# Design review: a nanobody against sulfurtransferase

The target is a sulfurtransferase from unclassified Candidatus Blochmannia, possibly a single domain of it.

Target sequence: MNKQTLKLITDSEGYLLNFNDWNEEIATLIANNDKILLKNPHWEIIYFVRSFYTKFNISPNIRLLVKKLALKYGPNKGNSIYLLRLFQNNEIAREIAKISGLPKPKKCL

Starting nanobody, numbered sequentially like the target: EVQLQASGGGLVQAGGSLRLSCAASGSITSSYIMAWYRQSPGKERELVAKSQGILKDYADSVKGRFTISNDAAKNTVDLQMNSLKPEDTAVYYCNADDLRNFDKPAGEGGVWGQGTQVTVSS

Predicted complex (target, then binder):
């Protein structure tokens, strides 16, 4: 898949139009557009939020995300400093959702 | 809900290879963390390898020698074990942990297969 094909399946902000069209190649392309090289720690977070969405049908905000990550993987991974280091964006939850093929998180909860 | 059947163990000489297979009764999706553990007599059970989608991770003692892989056609998670050493002798167990159990820490739940004995002779 190339950059031009990606534009056909994403909205103007870069979010994937259909959750079920997502795959690892698409995630990598989206992340590369934002200068993020996906490695094992990124994939762990990506699979976590995709699983969260399949159960709750919501894109988690940063507070909910860190709380659930801390419960699942411990406080060393369930904190905003760790996530900021991985995803390098002032809107961490939105960057994670975009790469993970989730809809744009709402501003409040 | 997923049921696991482990197979492929046996006796092999040091330097040899074995392939373990973990057959699942349901679809293995990226919401599942699939893992192989092993336990020697008198020791605690230890993680050998885990797989979640394209994420693969290994214990330091097996890196470069063992490879975890998914076979979608057979609905299995396999562990290819090369360059086996006597220290690899153990009962090997597969585990499937559904990530959507958000109230449980990773590795504390899920479903376990029956163990399969691997014995590496010198």
């Amino acid at each position: 898949m190339n950059k031009q094909t990606l534009k056909l399946i994403t909205d103007s902000e870069g979010y994937l139009l259909n959750f079920n069209d997502w795959n690892e190649e698409i995630a990598t392309l989206i992340a590369n557009n934002d200068k993020i090289l996906l490695k094992n720690p990124h994939w762990e977070i990506i699979y976590f939020v995709r699983s969260f969405y399949t159960k709750f049908n919501i894109s988690p905000n940063i507070r909910l995300l860190v709380k659930k990550l801390a419960l699942k993987y411990g406080p060393n991974k369930g904190n905003s400093i760790y996530l900021l280091r991985l995803f390098q964006n002032n809107e961490i939850a939105r960057e994670i959702a975009k790469i993970s093929g989730l809809p744009k998180p709402k501003k409040c909860l | 809900e997923v049921q696991l059947q482990a197979s492929g163990g046996g006796l092999v000489q040091a330097g040899g290879s074995l392939r373990l297979s973990c057959a699942a009764s349901g679809s293995i999706t990226s919401s599942y963390i699939m893992a192989w553990y092993r336990q020697s007599p008198g020791k605690e059970r230890e993680l050998v390898a885990k797989s979640q989608g394209i994420l693969k991770d290994y214990a330091d003692s097996v890196k470069g020698r063992f490879t975890i892989s998914n076979d979608a056609a057979k609905n299995t998670v396999d562990l290819q074990m090369n360059s086996l050493k006597p220290e690899d002798t153990a009962v090997y167990y597969c585990n499937a942990d559904d990530l959507r159990n958000f109230d449980k820490p990773a590795g504390e739940g899920g479903v376990w297969g029956q163990g399969t004995q691997v014995t590496v002779s010198s």

All structures and binding effects here come from computation rather than measurement.

## Candidate 1

The edits p.Ile54Thr, p.Leu55Gly and p.Lys56Arg fall in CDR2. Binder Ile54 packs against target Glu24 and Trp43, and its backbone hydrogen-bonds to Tyr47. Leu55 lies against target Asn40, Trp43 and Glu44, while the Lys56 backbone bonds to Asn40.

The calculation strongly disfavors this candidate. No reliable pose emerges, possibly because so much hydrophobic cover is removed from target Trp43.

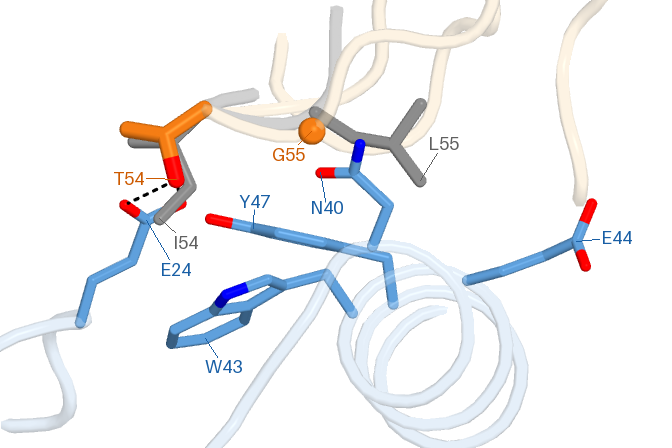
The p.Ile54Thr and p.Leu55Gly edits near target Trp43 and Tyr47, with old side chains gray, new ones orange and target residues blue. Dashes in these pictures mark polar contacts in a single prediction; the text counts only contacts that most of the models share.

## Candidate 2

In CDR3, p.Ala106Leu enlarges a residue that touches target Tyr73 and forms a backbone-to-backbone hydrogen bond with target Lys72.

The predicted effect is positive, and this becomes the current lead. Both contacts persist, and binder Ile33 now reaches Tyr73, although Asn101 loses its bond to Lys72 and binder Lys50 nears the like-charged target Lys77. Leucine probably covers the aromatic ring better than alanine.

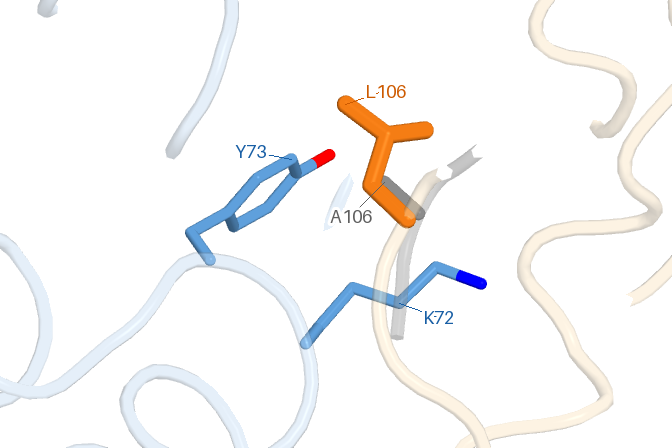
The p.Ala106Leu edit beside target Lys72 and Tyr73.

## Candidate 3

This candidate combines p.Thr29Asp in CDR1 with p.Arg100Leu, p.Asn101Asp and p.Lys104Ser in CDR3. Thr29 has no stable contact. Arg100 packs on target Ser51 and Lys55, bonding to the latter through its backbone. Asn101 grazes target Lys55 and Lys72, and the Lys104 backbone bonds to Lys72.

It is a poorer predicted binder than the current lead. Asp101 and Ser104 bond to Lys72, but Leu100 loses the Lys55 bond while reaching target Phe52, and binder Leu99 and Phe102 leave Ser51. A shifted loop may be responsible.

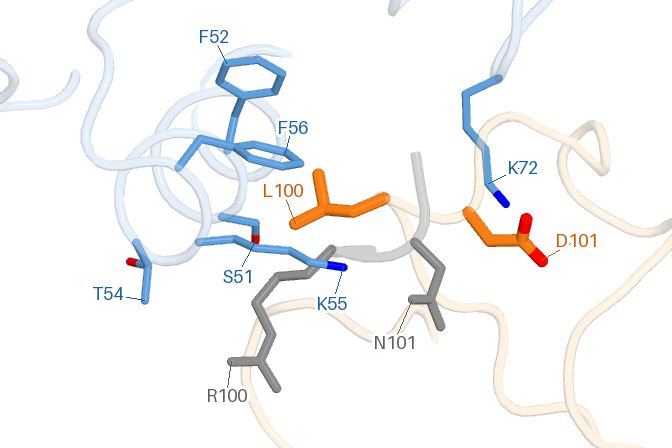
The p.Arg100Leu and p.Asn101Asp edits with target Ser51, Phe52, Lys55 and Lys72.

## Candidate 4

Here p.Gln52Asn and p.Ile54Leu accompany p.Pro105Ile. Gln52 rests on target Tyr47, Ile54 contacts target Glu24, Trp43 and Tyr47, and Pro105 only brushes target Leu71 and Lys72.

This is expected to be a much weaker binder, with no dependable pose. Shortening residue 52 or losing proline's restraint on CDR3 could each contribute.

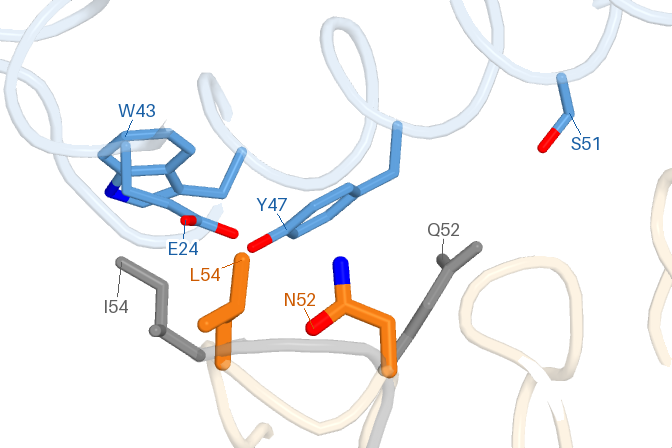
The p.Ile54Leu and p.Gln52Asn edits near target Trp43 and Tyr47, with the variant overlaid on the earlier design's pose.

## Candidate 5

The edits are p.Ser31Thr, p.Leu55Gly and p.Pro105Ile. Ser31 skims target Ser51, and Pro105 skims target Leu71 and Lys72. In the current lead, Leu55 packs against target Trp43, Glu44 and Tyr47.

Together they are predicted to impair binding greatly. Thr31 and Ile105 remain peripheral, Gly55 makes only glancing contact, and binder Ile54 loses its bond to Tyr47. The missing leucine side chain is a likely cause, though the proline edit may contribute.

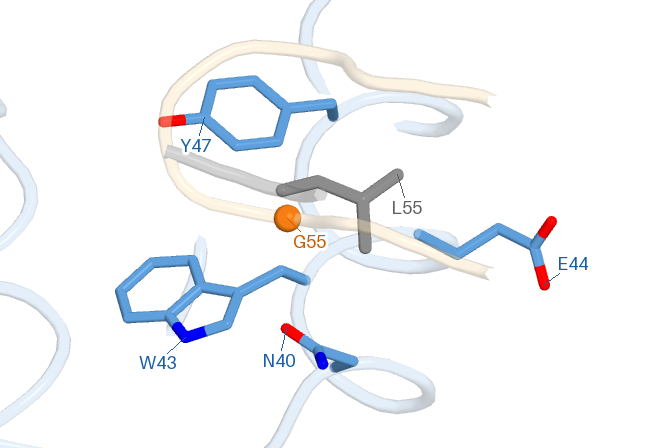
The p.Leu55Gly edit facing target Asn40, Trp43, Glu44 and Tyr47.

## Candidate 6

This set comprises p.Leu55Val, p.Asp57Ala, p.Leu99Thr and p.Leu106Ile. Leu55 covers target Trp43, Glu44 and Tyr47, and Asp57 sits near the like-charged Glu44. Leu99 touches target Phe48, Ser51 and Lys72, while Leu106 contacts target Lys72 and Tyr73.

Predicted binding is essentially unchanged, so the current lead stays. Val55 still covers Trp43 and Tyr47, Ala57 makes no stable contact, Thr99 hydrogen-bonds to Ser51, and Ile106 keeps leucine's contacts. Branched hydrophobic replacements seem tolerable at 55 and 106, though gains and losses could cancel.

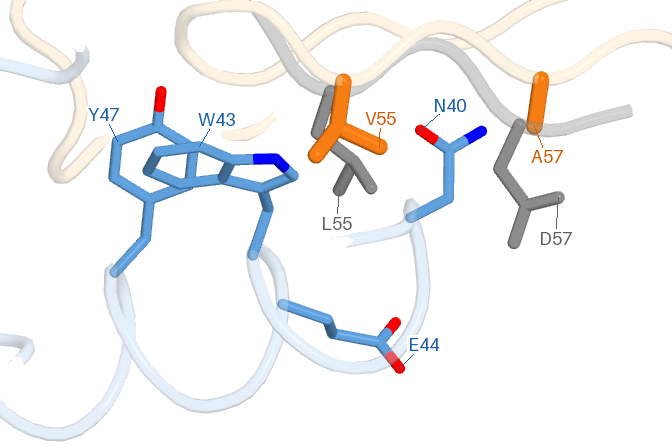
The p.Leu55Val and p.Asp57Ala edits with target Trp43, Glu44 and Tyr47.

## Candidate 7

The single edit p.Ile54Pro replaces the residue that packs on target Glu24 and Trp43 and bonds through its backbone to Tyr47.

The predicted effect is negative. Proline touches all three residues, but the hydrogen bond disappears. Its ring removes the backbone NH and restricts the loop, either of which could explain the loss.

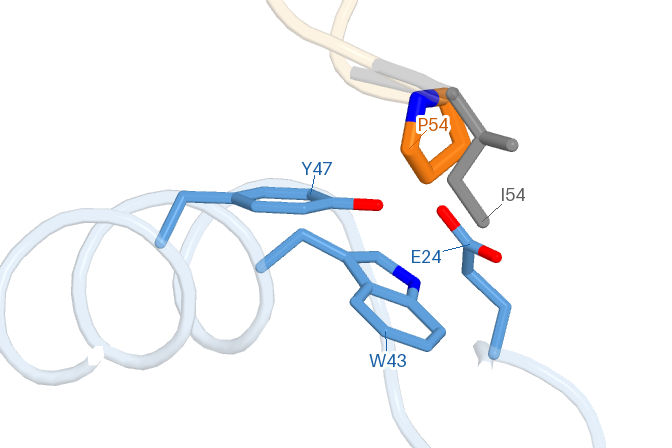
The p.Ile54Pro edit among target Glu24, Trp43 and Tyr47.

## Candidate 8

The edits p.Ser31Asn, p.Asp57Lys and p.Pro105Gly touch all three CDRs. Ser31 lightly contacts target Ser51, Asp57 lies near target Glu44, and Pro105 grazes target Leu71 and Lys72.

The calculation disfavors the combination. Asn31 gains a hydrogen bond to Ser51, but Lys57 approaches target Lys77 and binder Ile33 leaves target Tyr73. Charge repulsion or a looser CDR3 may outweigh the new bond.

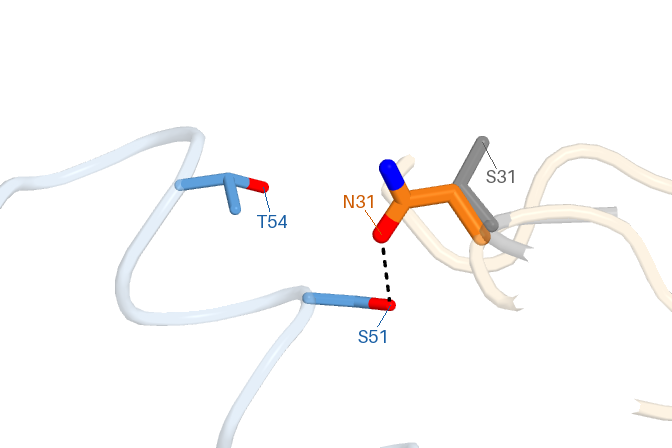
The p.Ser31Asn edit near target Ser51 and Thr54.

## Candidate 9

This candidate carries p.Ile54Leu, p.Asp57Asn, p.Leu99Trp and p.Arg100Ser. Ile54 contacts target Glu24, Trp43 and Tyr47, with Asp57 near target Glu44. Leu99 packs against target Phe48, Ser51 and Lys72, and Arg100 against target Ser51 and Lys55.

It is about as good a predicted binder as the current lead, which stays. Leu54 reproduces isoleucine's contacts, Asn57 sits at the margin, and Trp99 adds a hydrogen bond to Ser51. Ser100 loses packing but retains the backbone bond to Lys55, suggesting that arginine's side chain is dispensable.

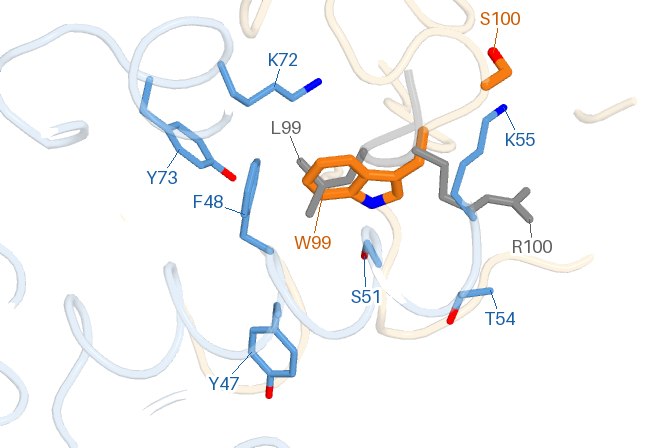
The p.Leu99Trp and p.Arg100Ser edits with target Phe48, Ser51, Lys55 and Lys72.

## Candidate 10

On its own, p.Arg100Tyr puts a ring where arginine lies against target Ser51 and Lys55, its backbone bonded to Lys55.

The predicted effect is neutral, and the edit is not kept. Tyrosine preserves those contacts and adds target Thr54, so extra packing here apparently earns little.

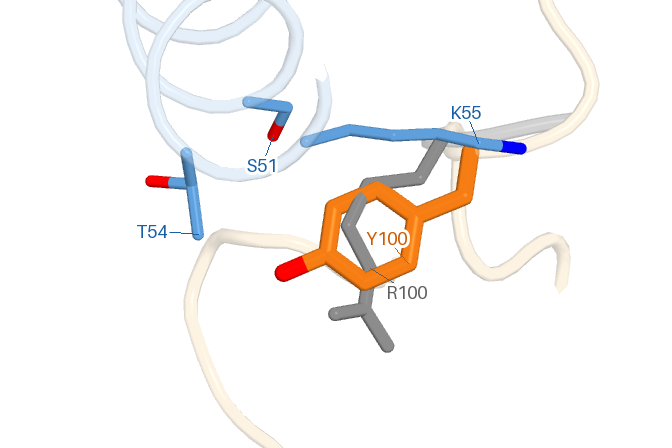
The p.Arg100Tyr edit beside target Ser51, Thr54 and Lys55.

## Candidate 11

The edits are p.Ser30Gly, p.Arg100Gln, p.Asn101Asp and p.Lys104Thr. Ser30 has no stable contact in the current lead. Arg100 packs on target Ser51 and Lys55, Asn101 brushes target Lys55 and Lys72, and the Lys104 backbone bonds to Lys72.

This is expected to be a stronger binder, and all four edits carry forward. Gln100 keeps the backbone bond to Lys55, while Asp101 and Thr104 bond to Lys72. A more negative CDR3 plausibly suits this lysine-rich surface. Charge cannot be the whole explanation, since candidate 3 shifts it similarly but loses the Lys55 bond.

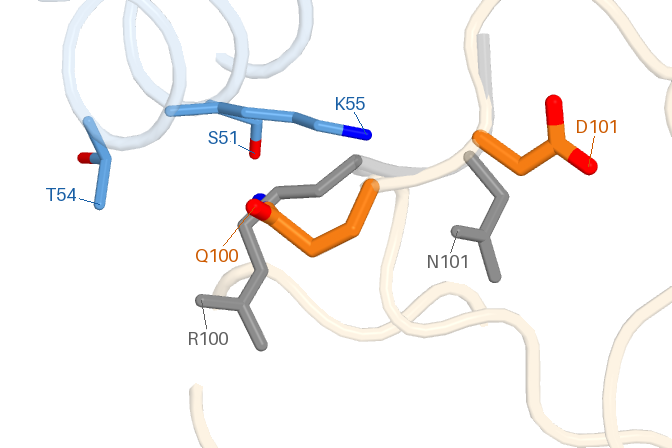
The p.Arg100Gln and p.Asn101Asp edits near target Ser51, Thr54 and Lys55.

## Candidate 12

Here p.Lys50Glu and p.Leu55Phe join p.Phe102Asn and p.Leu106Asp. Lys50 now forms a salt bridge with target Glu44, near target Lys77, and Leu55 packs on Trp43 and Glu44. Phe102 nestles among target Phe48, Ser51, Phe52, Lys55 and Phe56, while Leu106 contacts target Lys72 and Tyr73.

The predicted effect is strongly negative, and no trustworthy pose results. Likely causes are the charge reversal beside Glu44 and the polar replacements facing aromatic surfaces.

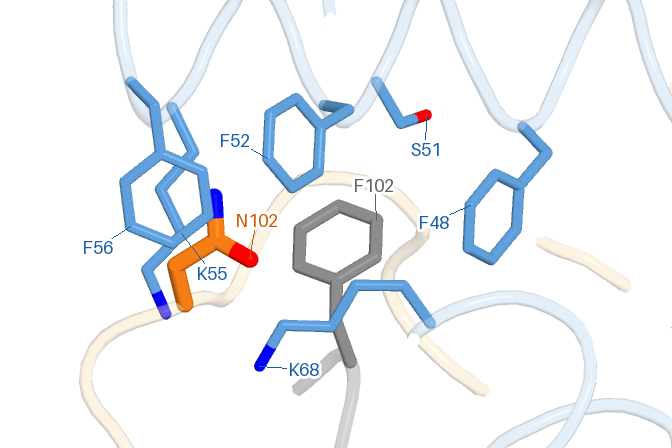
The p.Phe102Asn edit near target Phe48, Phe52 and Phe56, with the variant overlaid on the earlier design's pose.

## Candidate 13

The edits p.Ile54Phe, p.Phe102Ile and p.Leu106Ile are all hydrophobic exchanges. Ile54 contacts target Glu24, Trp43 and Tyr47, Phe102 occupies the target's phenylalanine cluster, and Leu106 contacts target Lys72 and Tyr73.

They are predicted to impair binding. Contacts at 54 and 106 survive, but Ile102 retains only the phenylalanines, losing target Ser51 and Lys55. It may underfill that site, although crowding by binder Phe54 cannot be excluded.

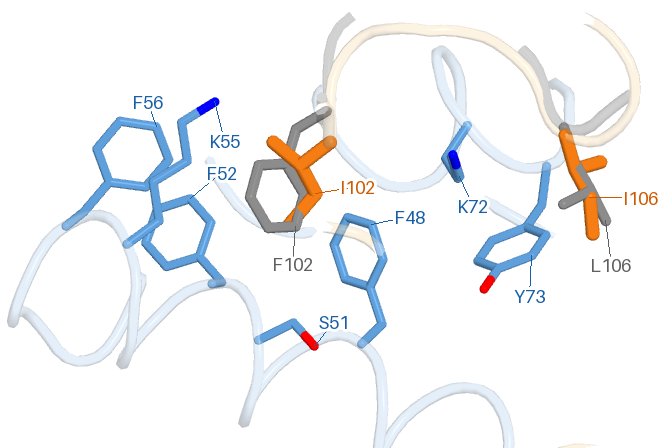
The p.Phe102Ile and p.Leu106Ile edits with target Phe48, Phe52, Phe56 and Tyr73.

## Candidate 14

This candidate combines p.Thr29Tyr, p.Gln52Val and p.Leu55Phe. Thr29 has no lasting contact, Gln52 lies against target Tyr47, and Leu55 against target Trp43 and Glu44.

The calculation favors it, making it the current lead. Tyr29 stays uninvolved, Val52 keeps Tyr47, and Phe55 extends to target Asn40 and Tyr47. Binder Ile54 also packs on Tyr47, and Asp57 forms a salt bridge with target Lys77, while binder Leu99 loses some packing. Fuller hydrophobic cover of Tyr47 probably helps, though no edit is isolated.

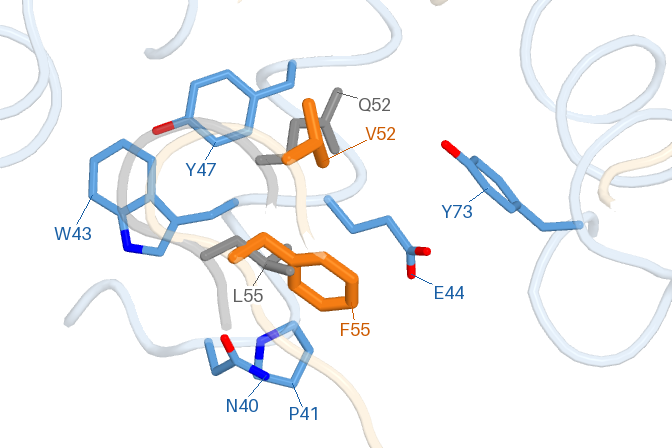
The p.Leu55Phe and p.Gln52Val edits against target Asn40, Trp43, Glu44 and Tyr47.

## Candidate 15

Applied alone, p.Ile54Leu changes the branching of a residue that now packs on target Glu24, Trp43 and Tyr47.

Predicted binding is much the same, so isoleucine stays. Leucine keeps Glu24, Trp43 and the backbone bond to Tyr47. Tyr47 packing by binder residues 54 and 55 lapses, as does the Asp57 salt bridge, while Leu99 regains target Phe48. Similar size seems sufficient here.

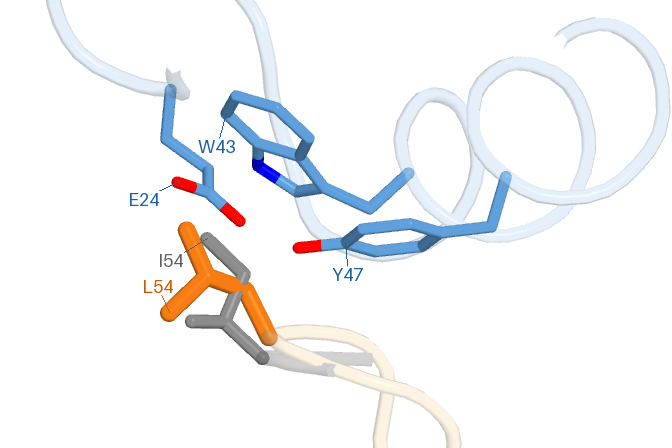
The p.Ile54Leu edit among target Glu24, Trp43 and Tyr47.

## Candidate 16

The edit p.Asp57Tyr replaces the acid paired with target Lys77.

The result is a far poorer predicted binder. Tyr57 finds no stable contact. The lost salt bridge does not explain so large a drop, since candidate 15 loses it too and an earlier lead tolerates alanine and asparagine here. Tyrosine's bulk may be the problem.

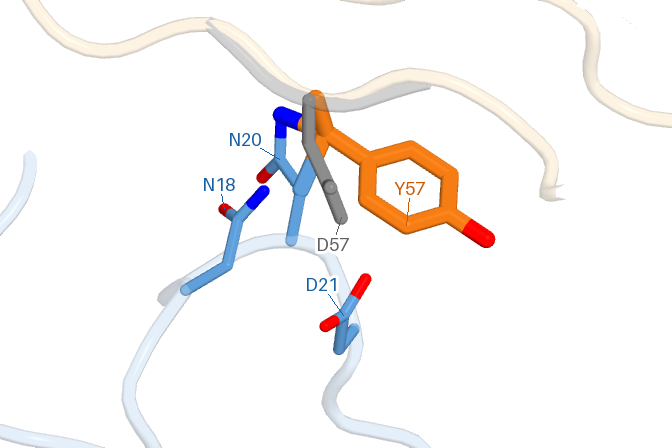
The p.Asp57Tyr edit with target Asn18, Asn20 and Asp21, with the old binder overlaid on the new pose.

## Candidate 17

With p.Ile54Gly, the side chain lying against target Glu24, Trp43 and Tyr47 is removed.

The calculation heavily disfavors this edit. Glycine makes only a backbone bond to Glu24, losing the packing and the Tyr47 bond. The side chain appears to anchor CDR2, and added flexibility may compound its loss.

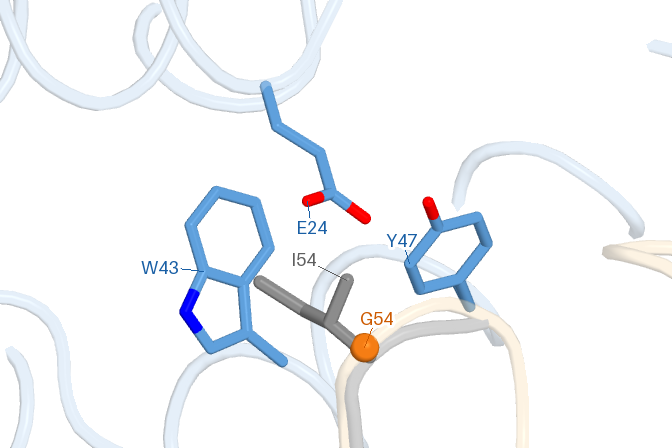
The p.Ile54Gly edit facing target Glu24, Trp43 and Tyr47.

## Candidate 18

The edits are p.Ile54Gly, p.Phe55Tyr, p.Gln100Ala and p.Asp103Gly. Ile54 and Phe55 cover the surface around target Trp43 and Tyr47, Gln100 contacts target Lys55, and Asp103 forms a salt bridge with target Lys68.

This is expected to be a much weaker binder. Gly54 and Tyr55 both lose Tyr47 and the salt bridges of Asp103 and Asp57 vanish, although Ala100 adds a backbone bond to target Ser51. Because p.Ile54Gly causes a large predicted loss alone, the other edits cannot be judged.

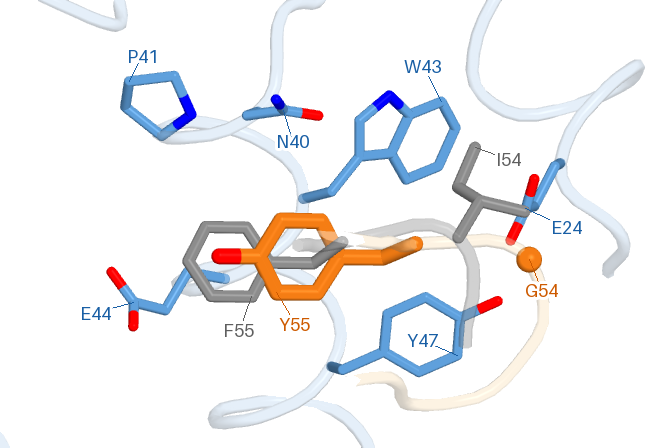
The p.Phe55Tyr and p.Ile54Gly edits with target Glu24, Asn40, Trp43 and Tyr47.

## The best design and what the predictions favor

Candidate 14 is best overall, a far better predicted binder than the start, with a confidently modelled interface. It carries p.Thr29Tyr, p.Ser30Gly, p.Gln52Val, p.Leu55Phe, p.Arg100Gln, p.Asn101Asp, p.Lys104Thr and p.Ala106Leu.

Its sequence: EVQLQASGGGLVQAGGSLRLSCAASGSIYGSYIMAWYRQSPGKERELVAKSVGIFKDYADSVKGRFTISNDAAKNTVDLQMNSLKPEDTAVYYCNADDLQDFDTPLGEGGVWGQGTQVTVSS

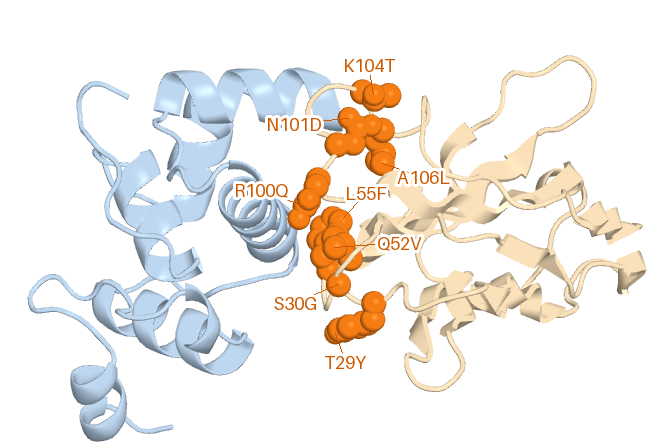
The whole complex, with the target pale blue, the binder pale orange and side chains that differ from the start as orange spheres.

The predictions favor hydrophobic cover of the target's aromatic residues. Against target Trp43 and Tyr47, they favor isoleucine or leucine at binder position 54, alongside Val52 and Phe55. In CDR3, they favor Phe102 among target Phe48, Phe52 and Phe56, and leucine at 106 against target Tyr73.

Around these anchors, the best model pairs binder Asp57, Asp97 and Asp103 with target Lys77, Lys72 and Lys68 respectively, and binder Lys50 with target Glu44. Backbone bonds to target Tyr47, Lys55 and Lys72 appear worth preserving, while binder positions 99 and 100 accept varied side chains.

The clearest edits to avoid are glycine or proline at 54 and tyrosine at 57. Glycine at 55 and replacements of Phe102 or Pro105 also appear only in disfavored candidates, but that evidence comes from combined edits and is less certain.